# Editing a nanobody against 4a-hydroxytetrahydrobiopterin dehydratase

The target was 4a-hydroxytetrahydrobiopterin dehydratase from Aspergillus, possibly one domain of it: MASTNAAQWSEGTDHAEADPLLNTLLQQGWQLNDDANAIRKYFRFNTYTKVMDYANCIAIKSKRANHHSELTLKARSVTVLWTTHVPKGLSMKDLRMAEFCEMAAKEMVLAVEGGQEEECGPCGG

The starting binder was a 113-residue nanobody, numbered sequentially along its chain: EVQLVESGGGVVQPGGSLRLSCVASRITVSGRFMAWYRQTPGNQRDWLATIVSDDTTHYADSVKGRFTVSRDNAKNTVYLQMNSLRPEDTALYYCRDIAFDYWGQGTLVTVSS

This is the structural model for those sequences.
């Protein structure tokens, strides 16, 4: 498991505040990318309605926070990626938005606990 | 200043019904993710129901089929219709604007014979 000491923080990030939060998110299944400047998590849902409601909930919060993610939606999943472009790196905004994503998955739309990311792309043509 | 004010709580017998209201000021409820939670002493707030931007609704398993969330945009109000109430539904009920994290003060529901 990657240490929070490996994160590539956005300039100005308070490491004393950020490190415990990142450690918690990693324990919740978030993963740093190879450059350690983004965090990413796969969320599984039992229905497409839940997928779309989860994605819309994240989008609305993103607009109000003026901080936007990369979202990948599939029939039963949403993958969420947070990073900061200016200054480039992982920021407190990224961590707070990931925290919101956890709450939304547990308390509003009910993601499936312990779901694993599927590697299969679209089947057929 | 934004305020969410819950009302409609009270004492009701098992099997009874109550309708809770959440009136918003300084924001509009239209198009927002609004939710209902409840809390008993010493416990975390439990999510119950959410109404999303297009009025699609979601429910916790414990209340599905008994509770209905809705809104009236003209009155700037979100409702929780609670039917077939049980003693375990006794709690302080809260309204929340999810994305902005605004909470009401709560309204007490007591279900007892």
């Amino acid at each position: 498991m990657a240490s929070t000491n490996a994160a590539q923080w956005s300039e100005g990030t308070d490491h004393a505040e950020a490190d415990p939060l990142l450690n918690t998110l990693l324990q919740q299944g978030w993963q740093l990318n190879d450059d350690a400047n983004a965090i990413r998590k796969y969320f599984r849902f039992n229905t497409y309605t839940k997928v779309m409601d989860y994605a819309n909930c994240i989008a609305i919060k993103s607009k109000r926070a003026n901080h936007h993610s990369e979202l990948t939606l599939k029939a039963r999943s949403v993958t969420v990626l947070w990073t900061t472009h200016v200054p480039k790196g992982l920021s407190m905004k990224d961590l707070r938005m990931a925290e919101f994503c956890e709450m939304a998955a547990k308390e509003m739309v009910l993601a499936v606990e312990g779901g694993q990311e599927e590697e299969c792309g679209p089947c057929g043509g | 200043e934004v305020q969410l004010v819950e009302s409609g709580g009270g004492v009701v017998q098992p099997g009874g019904s109550l309708r809770l209201s959440c009136v918003a000021s300084r924001i509009t409820v239209s198009g927002r993710f609004m939710a209902w939670y409840r809390q008993t002493p010493g416990n975390q707030r439990d999510w119950l129901a959410t109404i999303v931007s297009d009025d699609t609704t979601h429910y916790a398993d414990s209340v599905k089929g008994r509770f209905t969330v809705s809104r009236d945009n003209a009155k700037n109000t979100v409702y929780l219709q609670m039917n077939s109430l049980r003693p375990e539904d006794t709690a302080l009920y809260y309204c929340r604007d999810i994305a902005f994290d605004y909470w009401g003060q709560g309204t007490l529901v007591t279900v007892s014979s």

The site spanned two helical stretches of the target, T49 to R64 and F100 to E107, and the adjoining loop residues M108, V109 and L110. The binder's CDR1 residue F33 lay against the first stretch, its CDR2 approached target D53, and its framework residue W47 met target E107 and the loop. CDR3 reached both stretches.

All structures and effects on binding here were computed predictions, not measurements. Each step edited the best design so far, called the reference, and was compared with it. Edits always name binder residues.

## Step 1. T56E and A99W

The pair T56E and A99W underperformed the reference in predicted binding. In CDR2, binder T56 had grazed target T49 and D53, while in CDR3 the backbone of A99 had hydrogen-bonded to target K61. The variant had no reliable pose. Glutamate might have been repelled by D53, or tryptophan might have been too bulky, but the effects could not be separated. Both edits were dropped.

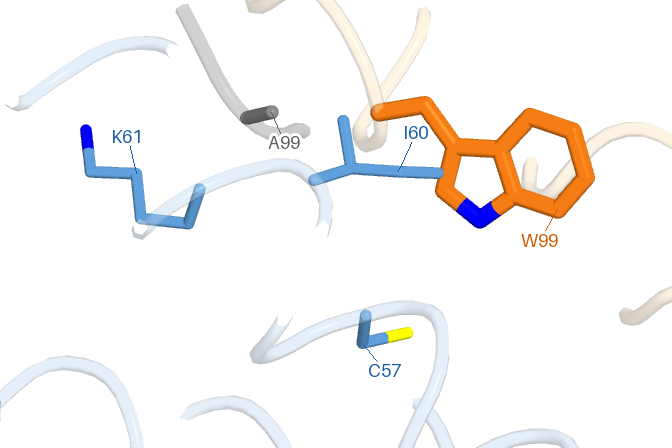
A99W beside target C57, I60 and K61, with the old side chain gray, the new one orange and target residues blue. These views use one predicted model apiece and draw its polar contacts as dashes; the description keeps to bonds found in a majority of the models.

## Step 2. T50E and A99K

When T50E and A99K were applied, predicted binding weakened. Binder T50, in CDR2, had made only faint contact with target M108, and A99 had bonded to target K61. No dependable pose emerged. Plausibly, glutamate suited the nonpolar methionine poorly, or lysine was repelled by the positive K61 and R64 of the target. Neither edit was kept.

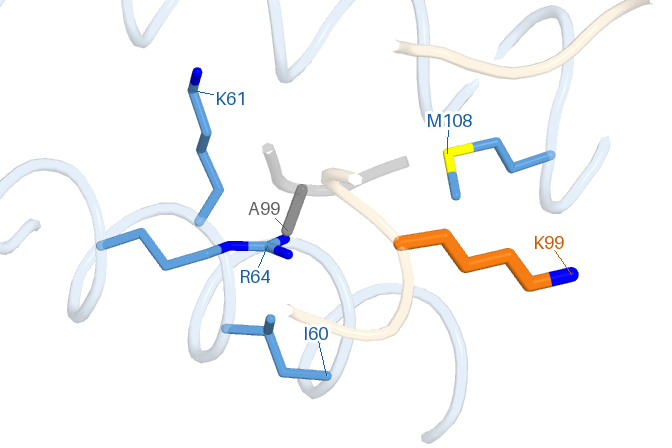
A99K with target I60, K61, R64 and M108.

## Step 3. F33Y and T50F

There was reason to expect weaker binding from F33Y and T50F. Binder F33 had rested on target N56, C57 and I60, with T50 just reaching target M108. The edits added a hydroxyl at one position and a whole ring at the other. Crowding was possible, but the pose was too uncertain to show it, and the reference stood.

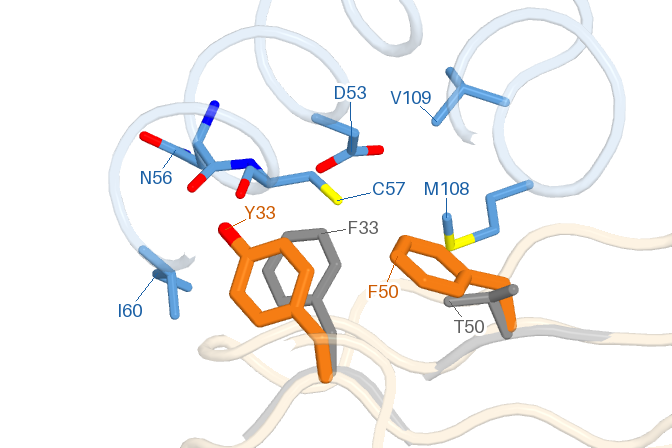
F33Y and T50F laid onto the earlier design's pose, with target D53, N56, C57, I60, M108 and V109.

## Step 4. A99V

A99V made the binder far more potent than the reference, by prediction. Valine kept the backbone hydrogen bond to target K61 and added packing against I60 and K61. Binder H58 also gained contact with target V109. The small branched side chain probably filled nonpolar space that alanine had left open, without adding charge or much bulk. This design became the reference.

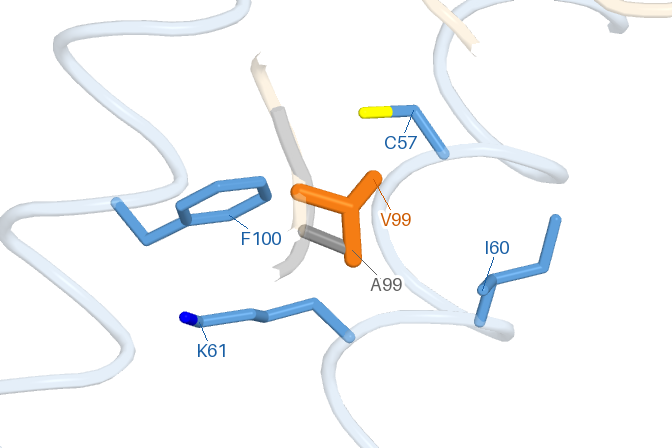
A99V with target C57, I60, K61 and F100.

## Step 5. R96L

With R96L, the predicted affinity fell sharply. In the reference, R96 of CDR3 lay against target M103 and formed a salt bridge with target E107. The leucine variant could not be placed with confidence. Arginine offers both a hydrocarbon stem and a charged tip, and leucine presumably could not replace that reach and charge. R96 was retained.

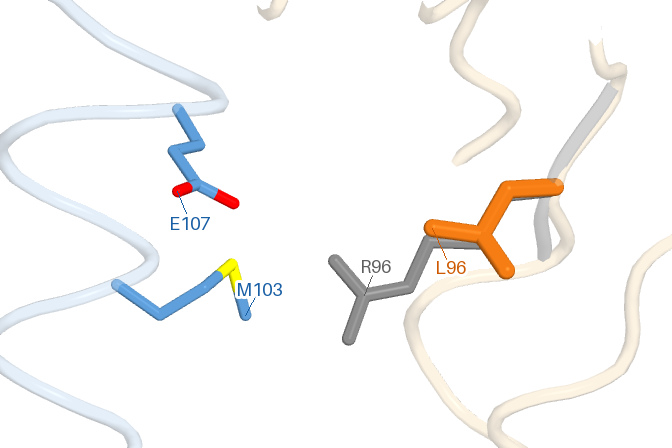
R96L laid onto the earlier design's pose, with target M103 and E107.

## Step 6. R96I and V99E

Binding was modelled for R96I and V99E, which together hurt it. Isoleucine lost the contacts with target M103 and E107 and only brushed M108. Glutamate still touched target I60 but lost the packing and backbone bond to K61, despite their opposite charges.

Binder W47 gained contact with target L110, but binder F33 and T50 left target M108, and binder Y37 left E107. The disturbance thus spread beyond the edited positions, and both edits were discarded.

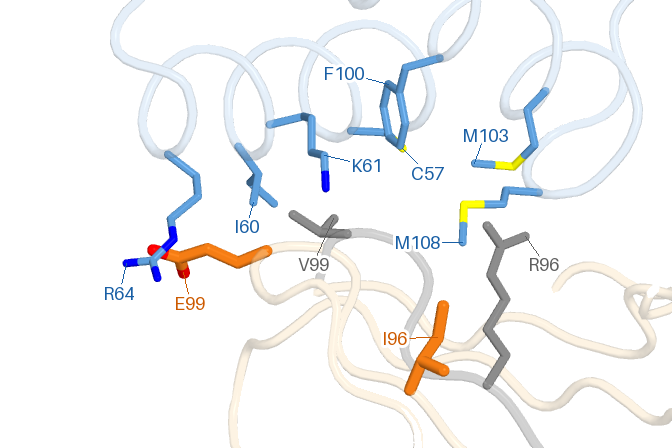
V99E and R96I with target C57, I60, K61, R64, F100, M103 and M108.

## Step 7. T50N and Y102G

The pair T50N and Y102G fell far short of the reference in predicted binding. Binder T50 had packed against target M108, while Y102 in CDR3 had scarcely reached target R64. No credible pose remained. Asparagine lacks threonine's methyl group, and glycine might have loosened CDR3, so either could have contributed. Neither was carried forward.

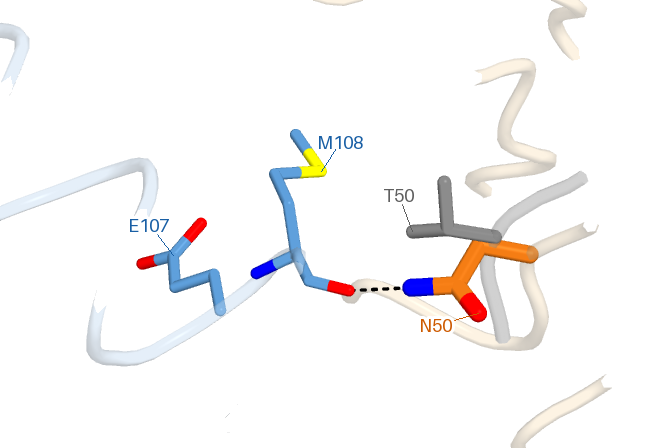
T50N with target E107 and M108.

## Step 8. I98P

When I98P was applied, the modelled hold on the target weakened. I98, in CDR3, had touched target F100, M103 and M108, whereas proline reached only M108. Binder W47 gained contact with target L110, but this evidently did not compensate. Proline's short, closed ring probably left the hydrophobic patch underfilled and may have constrained the loop. The edit was dropped.

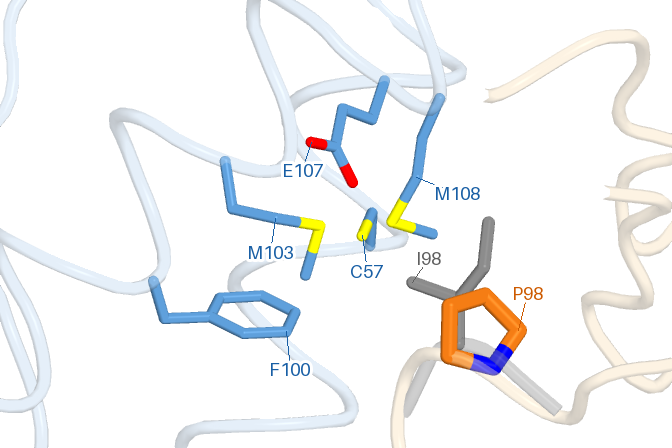
I98P with target C57, F100, M103, E107 and M108.

## Step 9. F33W and R96N

There was reason to expect much weaker binding from F33W and R96N. Binder F33 had covered target N56, C57, I60 and M108, and R96 had paired with target E107. The variant gave no trustworthy pose. Short, neutral asparagine could not supply a salt bridge, which fitted the earlier losses at position 96, although the larger ring at 33 might also have mattered. The reference was unchanged.

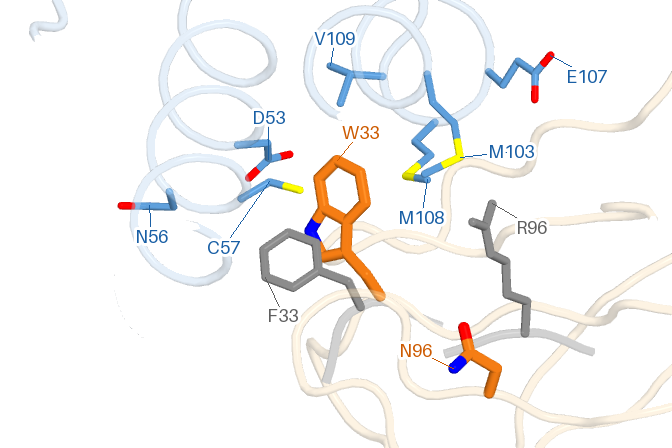
F33W and R96N with target D53, N56, C57, M103, E107, M108 and V109.

## Step 10. T56N

T56N rendered the binder more potent in the prediction. Where threonine had only skimmed target T49 and D53, asparagine packed against both and hydrogen-bonded to D53. Its amide extends farther than threonine's hydroxyl and apparently placed a donor at a suitable distance from the carboxylate. The design, now carrying A99V and T56N, became the reference.

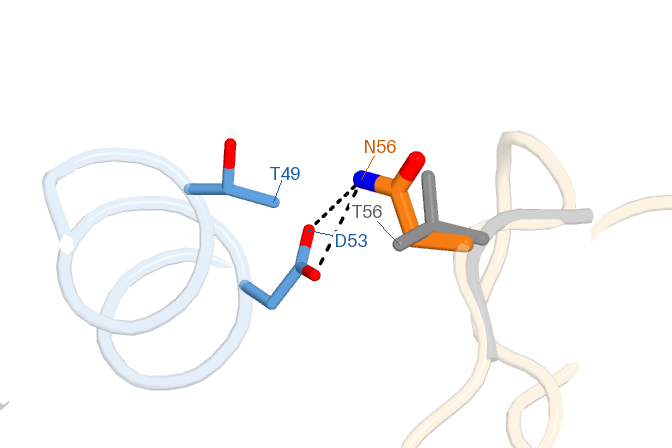
T56N with target T49 and D53.

## Step 11. N56R

With N56R, the computed affinity fell. Arginine kept contact with target T49 and formed a salt bridge with D53, replacing asparagine's hydrogen bond and packing there. Opposite charges were therefore no guarantee of improvement. The cost of ordering and desolvating a long side chain may have outweighed the attraction. Asparagine stayed.

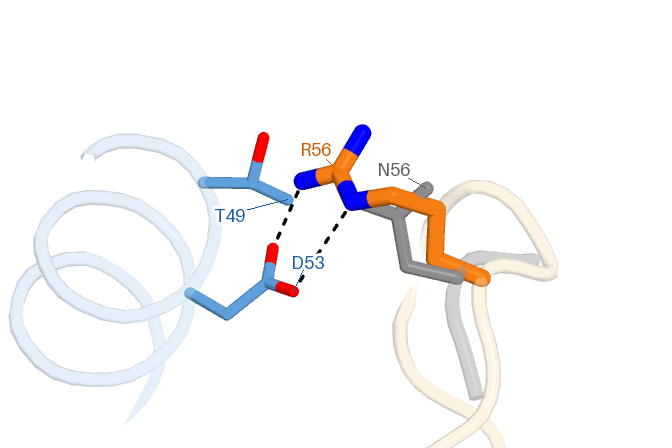
N56R with target T49 and D53.

## Step 12. H58Y and I98F

Binding was modelled for H58Y and I98F, which together helped it. In CDR2, tyrosine preserved histidine's hydrogen bond to target D53 and its contacts with K50 and V109, and added packing on D53 and M108. Phenylalanine kept isoleucine's contacts with target F100, M103 and M108 and extended to C57, A104 and E107. Binder T50 also gained a hydrogen bond to the backbone of target E107.

Both larger rings appeared to cover more of the site, though neither could be credited alone. Both entered the reference.

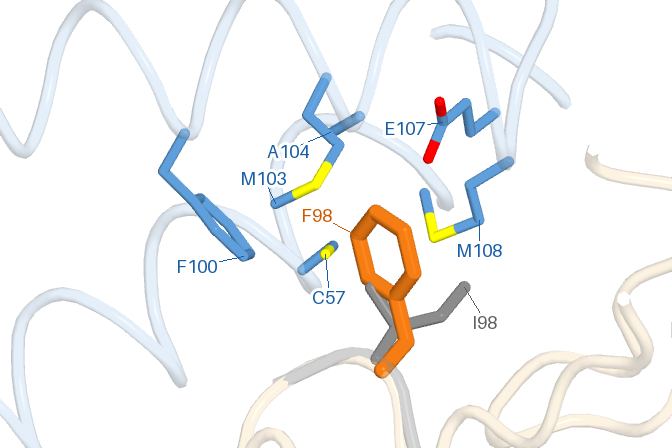
I98F with target C57, F100, M103, A104, E107 and M108.

## Step 13. D54N and Y58Q

The pair D54N and Y58Q underperformed the reference in predicted binding. In CDR2, binder D54 had sat near the like-charged target D53, and asparagine replaced that repulsion with a hydrogen bond. Glutamine, however, kept only target V109 among tyrosine's partners, losing K50, D53 and M108. The loss of the ring probably outweighed any local benefit, and both edits were dropped.

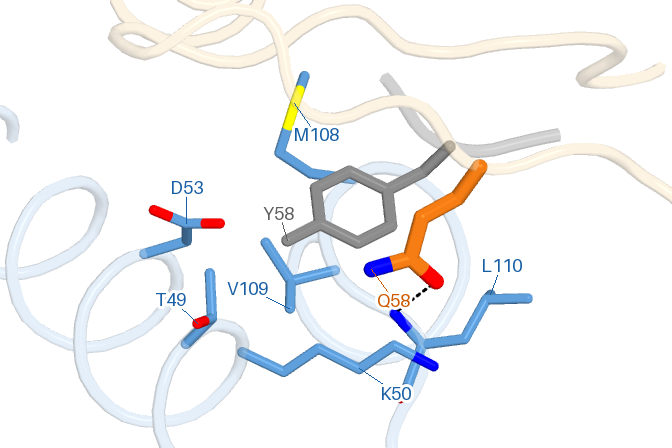
Y58Q with target T49, K50, D53, M108, V109 and L110.

## Step 14. F33W and Y102G

When F33W and Y102G were applied, predicted binding weakened greatly. Tryptophan kept target C57 and M108 but exchanged N56 and I60 for D53 and V109. Glycine lost tyrosine's marginal contact with target R64, and binder V52 lost target M108. Either a displaced ring or a more flexible CDR3 could have been responsible, since neither edit had been tried alone. The reference stood.

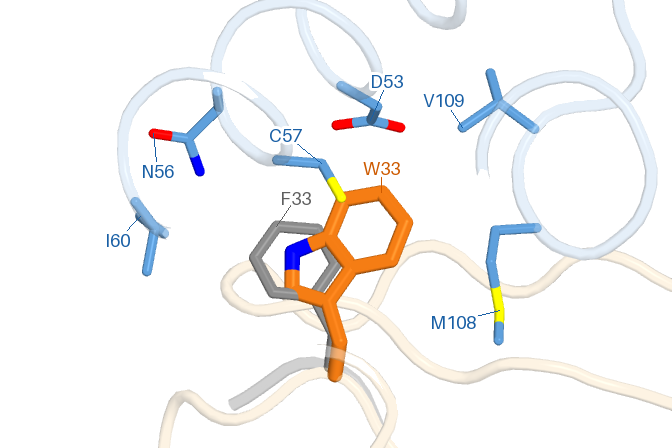
F33W with target D53, N56, C57, I60, M108 and V109.

## Step 15. Y58A

There was reason to expect weaker binding from Y58A. Alanine touched only target L110, giving up tyrosine's packing on K50, D53, M108 and V109 and its hydrogen bond to D53. This single edit showed that the side chain mattered in the model, probably because it spanned the helix and the loop. Tyrosine was retained.

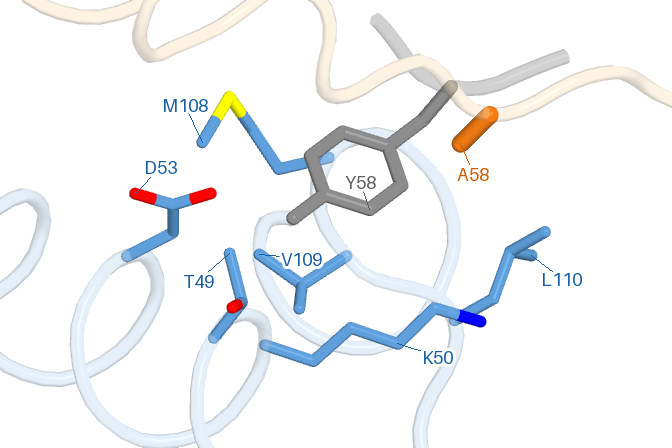
Y58A with target T49, K50, D53, M108, V109 and L110.

## Step 16. N56S

N56S left the binder less potent, by prediction. Serine lost the hydrogen bond to target D53 and lay only loosely against T49 and D53. Binder Y58 also lost its packing on D53, and binder R96 its salt bridge with target E107. Like threonine, serine seemed too short to bond here, so asparagine was kept.

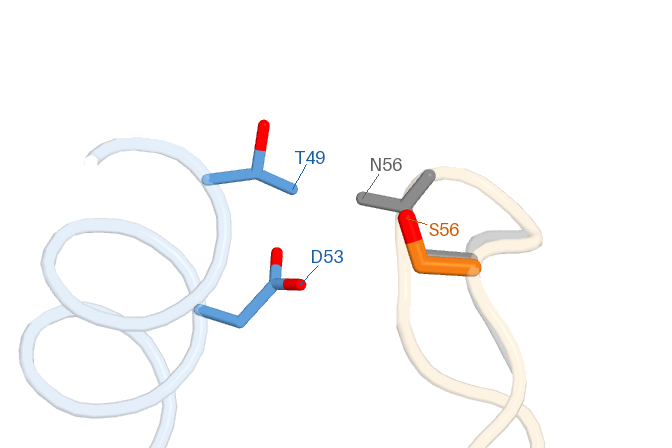
N56S with target T49 and D53.

## Step 17. F33L and Y58K

With F33L and Y58K, the predicted affinity dropped steeply. The edits removed the rings that had covered target N56, C57 and I60 on one side and K50, D53 and V109 on the other, both also touching M108. No reliable pose was found. Lost surface coverage was a plausible cause, and lysine might also have been repelled by target K50. Both edits were discarded.

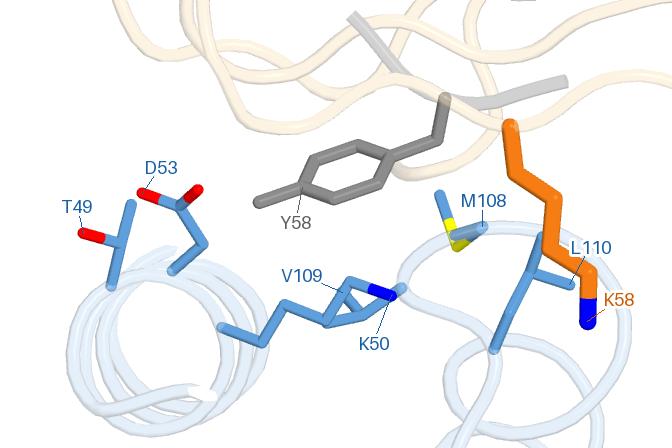
Y58K with target T49, K50, D53, M108, V109 and L110.

## Step 18. F33Y and Y59R

Binding was modelled for F33Y and Y59R, which neither clearly helped nor hurt it. Tyrosine at 33 kept the packing on target C57, I60 and M108 and hydrogen-bonded to target N56 and the backbone of D53 and C57. At 59, in CDR2, arginine only grazed target L110, as tyrosine had.

The contacts did not explain why the new bonds brought no gain. The tolerance of Y33 cast suspicion on T50F in step 3, although the surrounding sequence differed. The reference was kept.

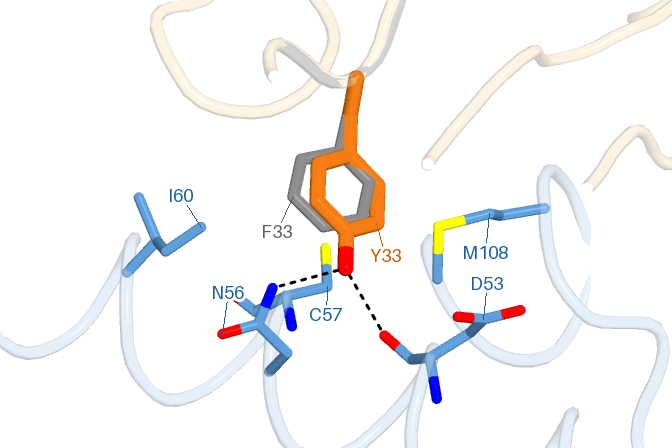
F33Y with target D53, N56, C57, I60 and M108.

## The final design

The best design came from step 12 and carried T56N, H58Y, I98F and A99V: EVQLVESGGGVVQPGGSLRLSCVASRITVSGRFMAWYRQTPGNQRDWLATIVSDDNTYYADSVKGRFTVSRDNAKNTVYLQMNSLRPEDTALYYCRDFVFDYWGQGTLVTVSS

Its modelled interface was confident, and it was predicted to bind far better than the start.

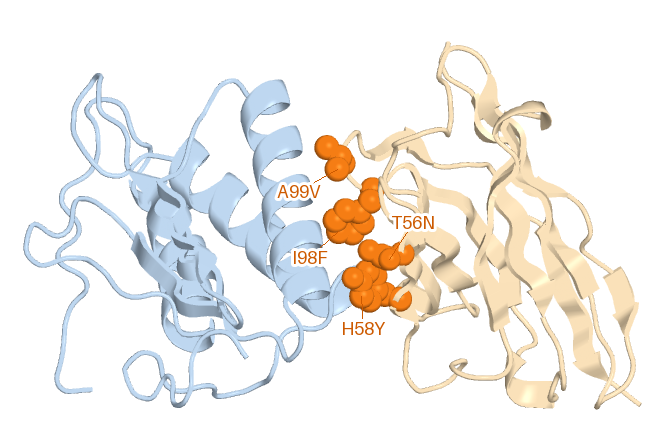
The whole final complex, with the target pale blue, the binder pale orange and side chains that differ from the start as orange spheres.

## What the target wanted from a binder

The predictions favored broad packing around target M108. Binder F98 covered the patch extending to target F100 and M103, F33 bridged to target C57 and I60, and Y58 reached target K50 and V109. Aromatic rings suited these positions, with tyrosine apparently tolerated at 33. At 99, compact, nonpolar valine against target I60 and K61 gave the largest predicted gain from a single edit.

The target's acidic residues called for well-placed partners. D53 accepted hydrogen bonds from binder N56 and Y58, and asparagine at 56 did better than threonine, serine or arginine. E107 paired with binder R96 and hydrogen-bonded to binder Y37, while its backbone bonded to binder W47 and T50.

The clearest changes to avoid were leucine at 96, proline at 98 and alanine at 58. The predictions also disfavored designs with tryptophan or leucine at 33, replacements for T50, bulky or charged residues at 99, or glycine at 102, though these were tried only in pairs. Overall, they favored side chains that extended the packing while preserving the bonds to target D53, K61 and E107.